The binder covers a mostly helical surface of a transglutaminase-like superfamily protein from Clostridia. One helix there carries several charged side chains, a second near the C-terminus offers hydrophobic ones, and a short strand and nearby loops complete the site.

Target sequence: MKMIQEICNQLKEELLDNGYEYGFFLNGKTYRPDMSEGFDRKFYGRLLAEYRIQNPRDTKKAKVGTCHDIVVLMKAILDEQNIPSKIWLIHNRKHGKFHSVLTFYAENKTIYLELTPQSKKPWYGKELVFDNEQSFISEYSKDGCEVIEITSDVVIGEAPMFVLSRMEQ

Starting nanobody (VHH): EVQLVESGGGLVQAGGSLRLSCAASGFTFSDYAMYWYRQAPGKQRVVVASISSRDITAYSNSVKGRFTISRDNAKNTVYLQMNSLKPEDTAVYYCARLLDGGNYYKLHWGQGTQVTVSS

All structures here are modelled, and every effect on binding is a computed estimate that no experiment has tested. Numbering runs sequentially along each chain, without an antibody scheme.

At the start, the binder's framework lies against target Met161, Leu164 and Ser165, CDR2 gathers around target Glu50, and CDR3 reaches target Phe39, Tyr44 and Phe98. Each step makes swaps in the template, the best binder so far.

## Step 1: Ser52Asn and Lys106Gly

Should Ser52Asn and Lys106Gly be adopted, the target is predicted to be held far more weakly. In CDR2, Ser52 hydrogen-bonds to target Glu50, while Lys106 in CDR3 only grazes the target's tail. The variant cannot be placed reliably. Asparagine may spoil that bond, or glycine may loosen CDR3.

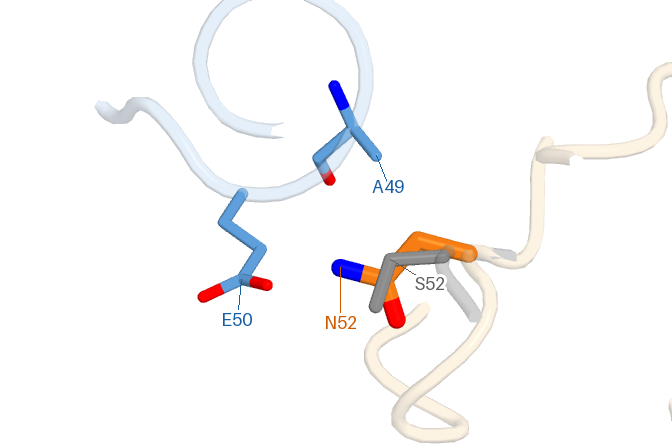
Ser52Asn beside target Ala49 and Glu50, with the old side chain gray, the new one orange and target residues blue. These views use one predicted model apiece and draw its polar contacts as dashes; the description keeps to bonds found in a majority of the models.

## Step 2: Tyr35His and Ile56Pro

Due to Tyr35His and Ile56Pro, the modelled interaction is severely undermined. CDR1's Tyr35 lightly touches target Leu48, Ala49 and Leu164, and CDR2's Ile56 rests on target Glu50. No dependable complex emerges, so it is only an inference that proline distorts CDR2 or that histidine suits its nonpolar neighbours poorly.

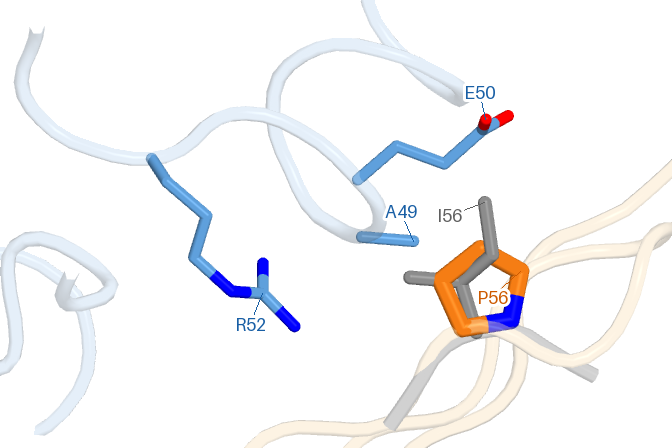
Ile56Pro near target Ala49, Glu50 and Arg52.

## Step 3: Tyr104Ile and Tyr105Asn

The Tyr104Ile and Tyr105Asn variant's predicted affinity increases. In CDR3, Ile104 keeps the packing against target Phe39 and Tyr44. Binder Asn105 gives up the ring's contacts with target Leu48 and Val163 but stays against Phe98 and Met167. It adds hydrogen bonds to the target backbone at Gly96 and, through its own backbone, at Glu168, which may repay the lost packing. Both swaps enter the template.

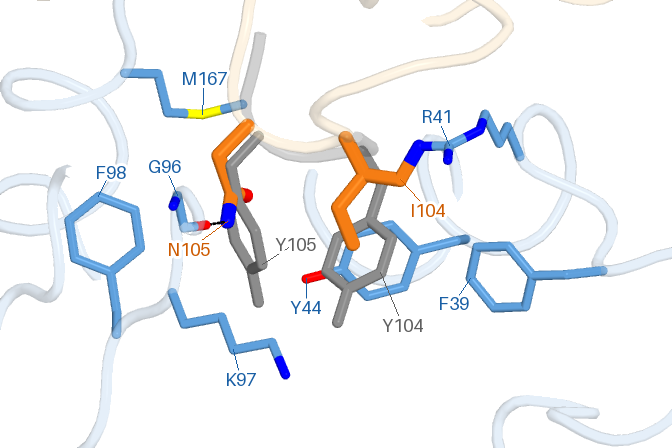
Tyr104Ile and Tyr105Asn among target Phe39, Tyr44, Gly96, Phe98 and Met167.

## Step 4: Ser52Ile and Lys106Leu

With Ser52Ile and Lys106Leu, the binder is expected to hold the target much less firmly. Isoleucine lacks the hydroxyl that bonds to target Glu50, and leucine removes a positive charge lying against target Glu168. Either loss could matter, but the variant's placement is too uncertain to tell.

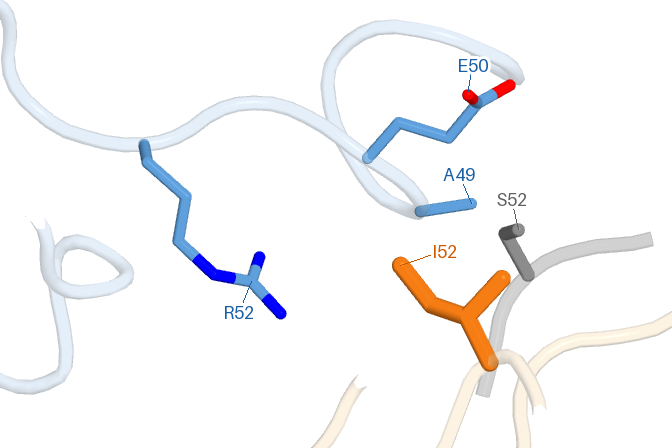
Ser52Ile beside target Ala49, Glu50 and Arg52.

## Step 5: Ser50Gly and Gly101Asp

The Ser50Gly and Gly101Asp variant is predicted to bind far more weakly than the template. CDR2's position 50 loses a faint touch on target Ala49, and CDR3's position 101 has no lasting contact before or after. Framework Val46 loses its packing against target Ser165, and Val47 its backbone hydrogen bond to it, suggesting that the binder sits differently.

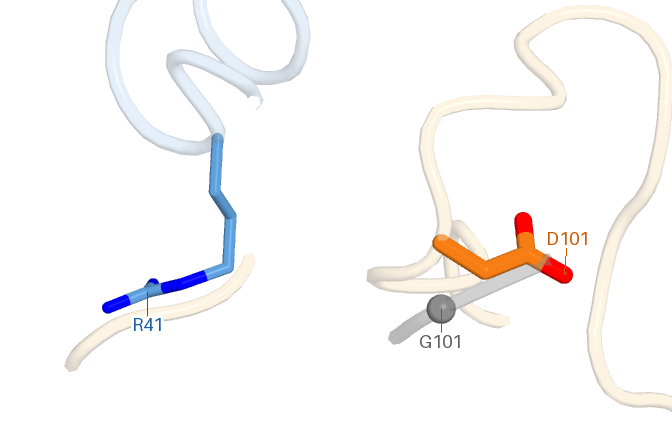
Gly101Asp shown with target Arg41.

## Step 6: Arg54Phe and Leu98Ala

Should Arg54Phe and Leu98Ala be adopted, a much weaker hold is expected. In CDR2, Phe54 packs against target Arg46, relieving a clash of like charges but forfeiting the salt bridge to target Glu50. CDR3's position 98 makes only glancing contacts either way. The lost bridge is a plausible cause, though the swaps are not separated.

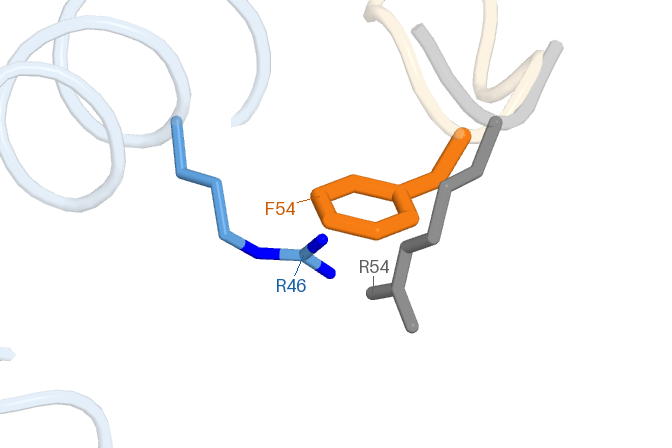
Arg54Phe beside target Arg46, with the old binder laid onto the new pose.

## Step 7: Tyr35Lys and Asn103Arg

Due to Tyr35Lys and Asn103Arg, the predicted interaction is greatly weakened. Binder Tyr35 leans on target Leu164 in this template, while CDR3's Asn103 brushes target His95 and Gly96. The variant has no trustworthy pose, but a charged lysine probably fits badly against leucine.

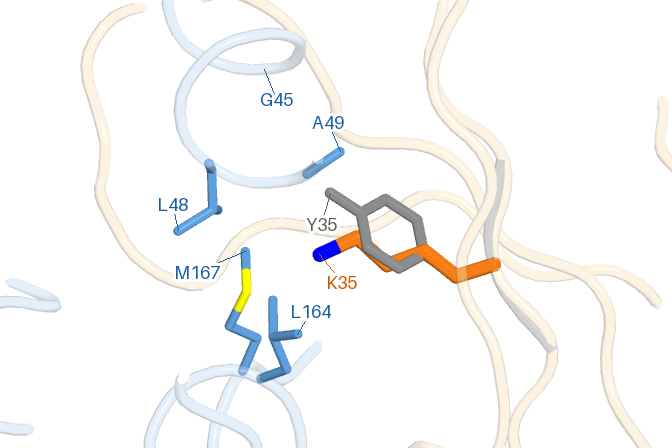
Tyr35Lys near target Leu48, Ala49 and Leu164, with the variant laid onto the earlier design's pose.

## Step 8: Tyr32Phe and His108Tyr

The Tyr32Phe and His108Tyr variant's computed affinity decreases. In CDR1, Phe32 packs against target Arg41, where tyrosine has no stable contact, and CDR3's position 108 stays out of steady contact. These contacts do not explain the decline.

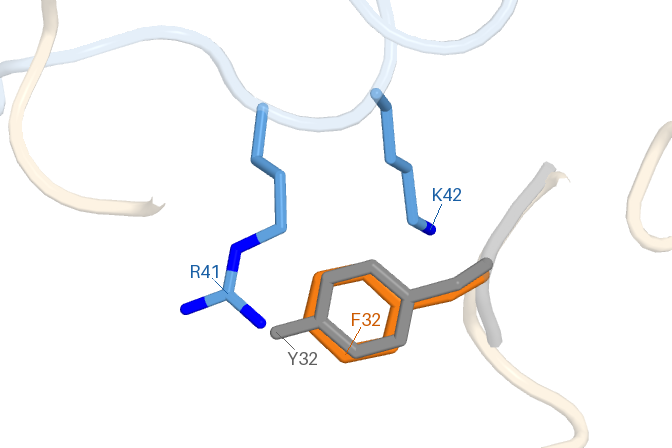
Tyr32Phe near target Arg41 and Lys42.

## Step 9: Leu98Asn and Gly102Glu

With Leu98Asn and Gly102Glu, the modelled binder holds the target about as firmly. In CDR3, Leu98 skims target Arg41, Gly45 and Met167, and its replacement skims Gly45 and Leu48. Binder Glu102 only just reaches target Arg41, without a salt bridge. Trading such marginal contacts seems to matter little, and the template stays unchanged.

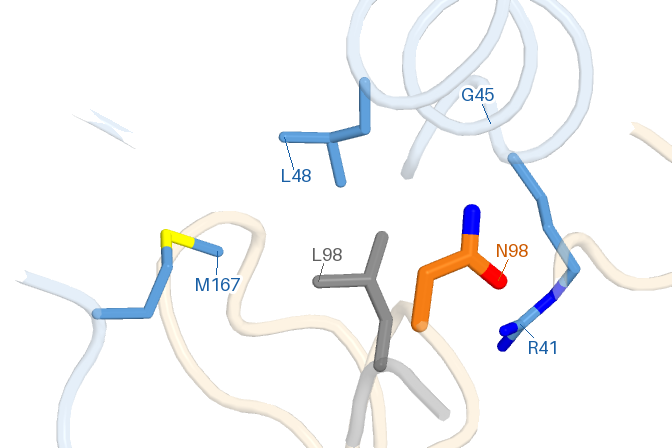
Leu98Asn among target Arg41, Gly45, Leu48 and Met167.

## Step 10: Tyr35Phe and Gly101Tyr

The Tyr35Phe and Gly101Tyr variant is expected to show weaker binding than the template. The binder's ring at 35 shifts from target Leu164 to Leu48, and binder Tyr101 finds no steady partner. Binder Asn105 also loses its backbone bond to target Glu168, which may contribute.

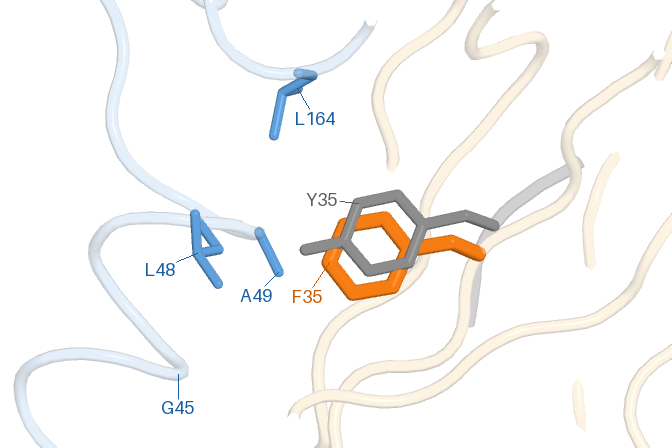
Tyr35Phe among target Gly45, Leu48, Ala49 and Leu164.

## Step 11: Ile104Tyr

Should Ile104Tyr be adopted, the target is predicted to be held more weakly. Both side chains lie against target Phe39 and Tyr44, and tyrosine even adds a hydrogen bond to the backbone of target Phe98. This lone reversal supports isoleucine when binder Asn105 is present, although the contacts do not show why.

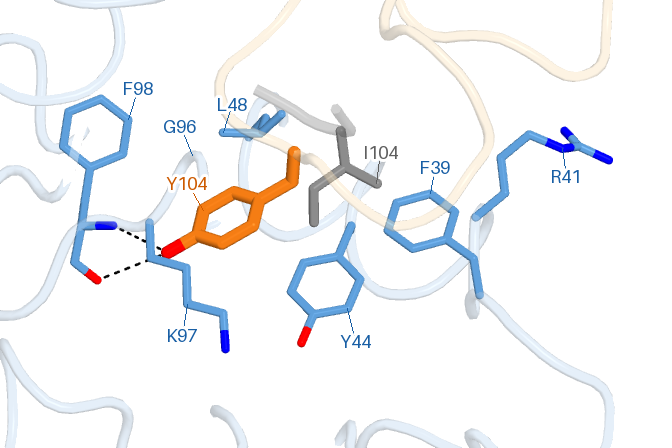
Ile104Tyr beside target Phe39, Tyr44 and Phe98.

## Step 12: Asp100Thr

Due to Asp100Thr, the modelled interaction is reinforced. CDR3's Asp100 forms a salt bridge with target Arg41 in the starting design but only grazes it in the template, as threonine does. The benefit seems to come from the loop resettling: binder Asn103 bonds to the backbone of target Lys94 and packs against His95. Binder Asn105 gains a hydrogen bond to target Tyr44 while losing its backbone bond to Glu168. Thr100 joins the template.

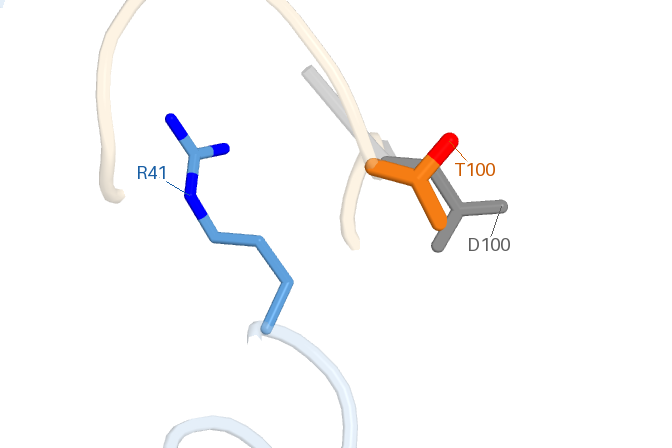
Asp100Thr beside target Arg41.

## Step 13: Arg54Val and Ile56Ser

The Arg54Val and Ile56Ser variant's predicted affinity falls sharply. Binder Arg54 and Ile56 rest on target Arg46 and Glu50 respectively, which the shorter replacements hardly reach. CDR3 also loses contacts with target Arg41, Lys94 and His95, so CDR2 may help position the whole binder.

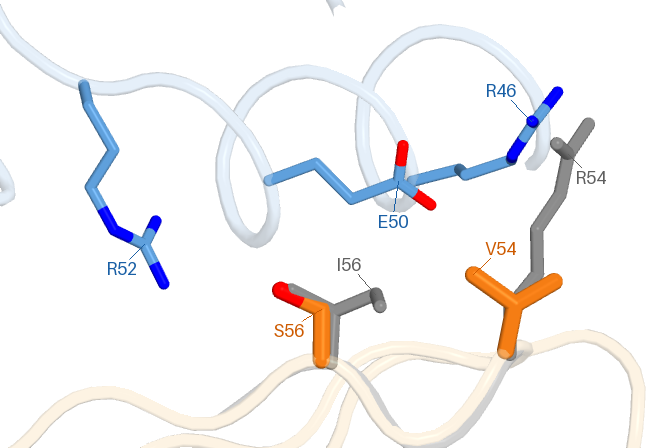
Arg54Val and Ile56Ser near target Arg46, Glu50 and Arg52.

## Step 14: Tyr35Trp and Asn105Tyr

With Tyr35Trp and Asn105Tyr, the binder is predicted to grip the target far less firmly. No reliable complex results. Tryptophan may crowd target Leu48 and Leu164, which binder Tyr35 touches lightly, and replacing binder Asn105 removes the amide that bonds to target Tyr44 and Gly96. Neither swap can be blamed alone.

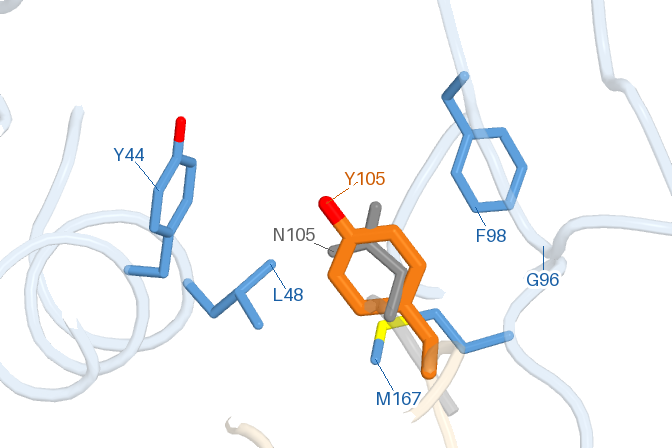
Asn105Tyr among target Tyr44, Gly96, Phe98 and Met167.

## Step 15: Ser50Thr and Ser52Arg

The Ser50Thr and Ser52Arg variant is expected to bind much more weakly than the template. Binder Ser50 sits at the edge of target Ala49, and binder Ser52 bonds to target Glu50. Arginine would complement that charge, yet the variant finds no convincing placement, perhaps because there is little room for larger side chains.

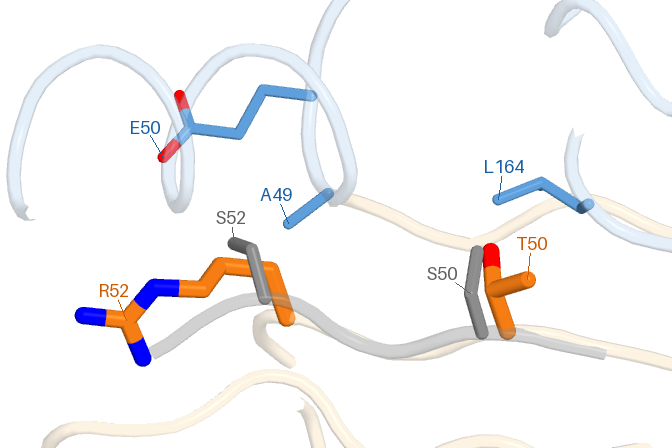
Ser50Thr and Ser52Arg near target Ala49, Glu50 and Leu164.

## Step 16: Ser53Thr and Asn103Glu

Should Ser53Thr and Asn103Glu be adopted, the target is predicted to be held more tightly. CDR2's position 53 brushes target Arg46 before and after. Binder Glu103 keeps the packing against target His95 and hydrogen-bonds to it in place of the Lys94 backbone. Elsewhere, binder Tyr35 settles onto target Leu164, and binder Arg54 stops packing against target Arg46. A carboxylate suits histidine and may explain the gain, though neither swap is tested alone. Both are kept.

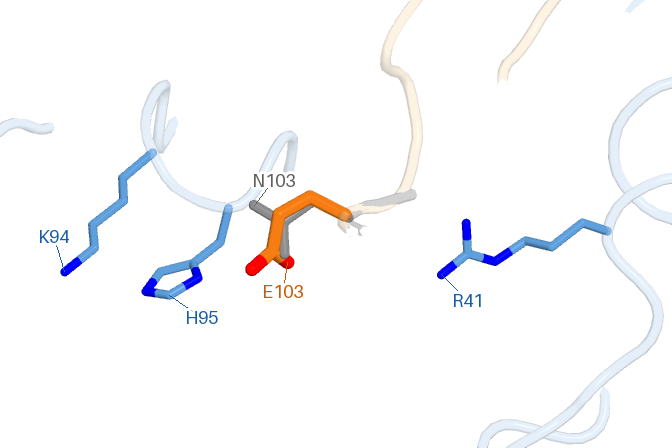
Asn103Glu near target Arg41, Lys94 and His95.

## The resulting design

The best design comes from step 16 and carries Ser53Thr, Asp100Thr, Asn103Glu, Tyr104Ile and Tyr105Asn. Its interface is modelled with confidence, and its predicted binding is far better than that of the start.

Final sequence: EVQLVESGGGLVQAGGSLRLSCAASGFTFSDYAMYWYRQAPGKQRVVVASISTRDITAYSNSVKGRFTISRDNAKNTVYLQMNSLKPEDTAVYYCARLLTGGEINKLHWGQGTQVTVSS

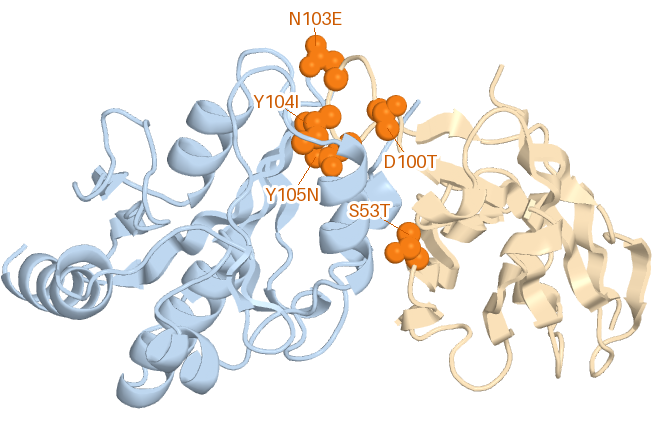
The final complex, with the target pale blue, the binder pale orange and side chains that differ from the start as orange spheres.

## What this target wants

The predictions favor a CDR3 that combines compact packing with hydrogen bonds. Binder Ile104 lies against target Phe39 and Tyr44, binder Asn105 bonds to target Tyr44 and Gly96, and binder Glu103 pairs with target His95. At binder position 100, neutral threonine is preferred to aspartate despite the nearby target Arg41. Binder Lys106 and Leu107 hold target Glu168 through a salt bridge and a backbone bond.

Around target Glu50, the favored CDR2 has a small hydroxyl at 52, arginine at 54 and isoleucine at 56. The target's C-terminal helix is covered by binder Tyr35 and by framework Tyr37, Val46 and Val47, though no step varies those three.

The predictions argue against enlarging binder Ser52, replacing Tyr35 or Ser50, giving up Arg54 or Ile56, and adding a side chain at Gly101. Each of these cautions rests on paired swaps, so the share of any single position remains uncertain.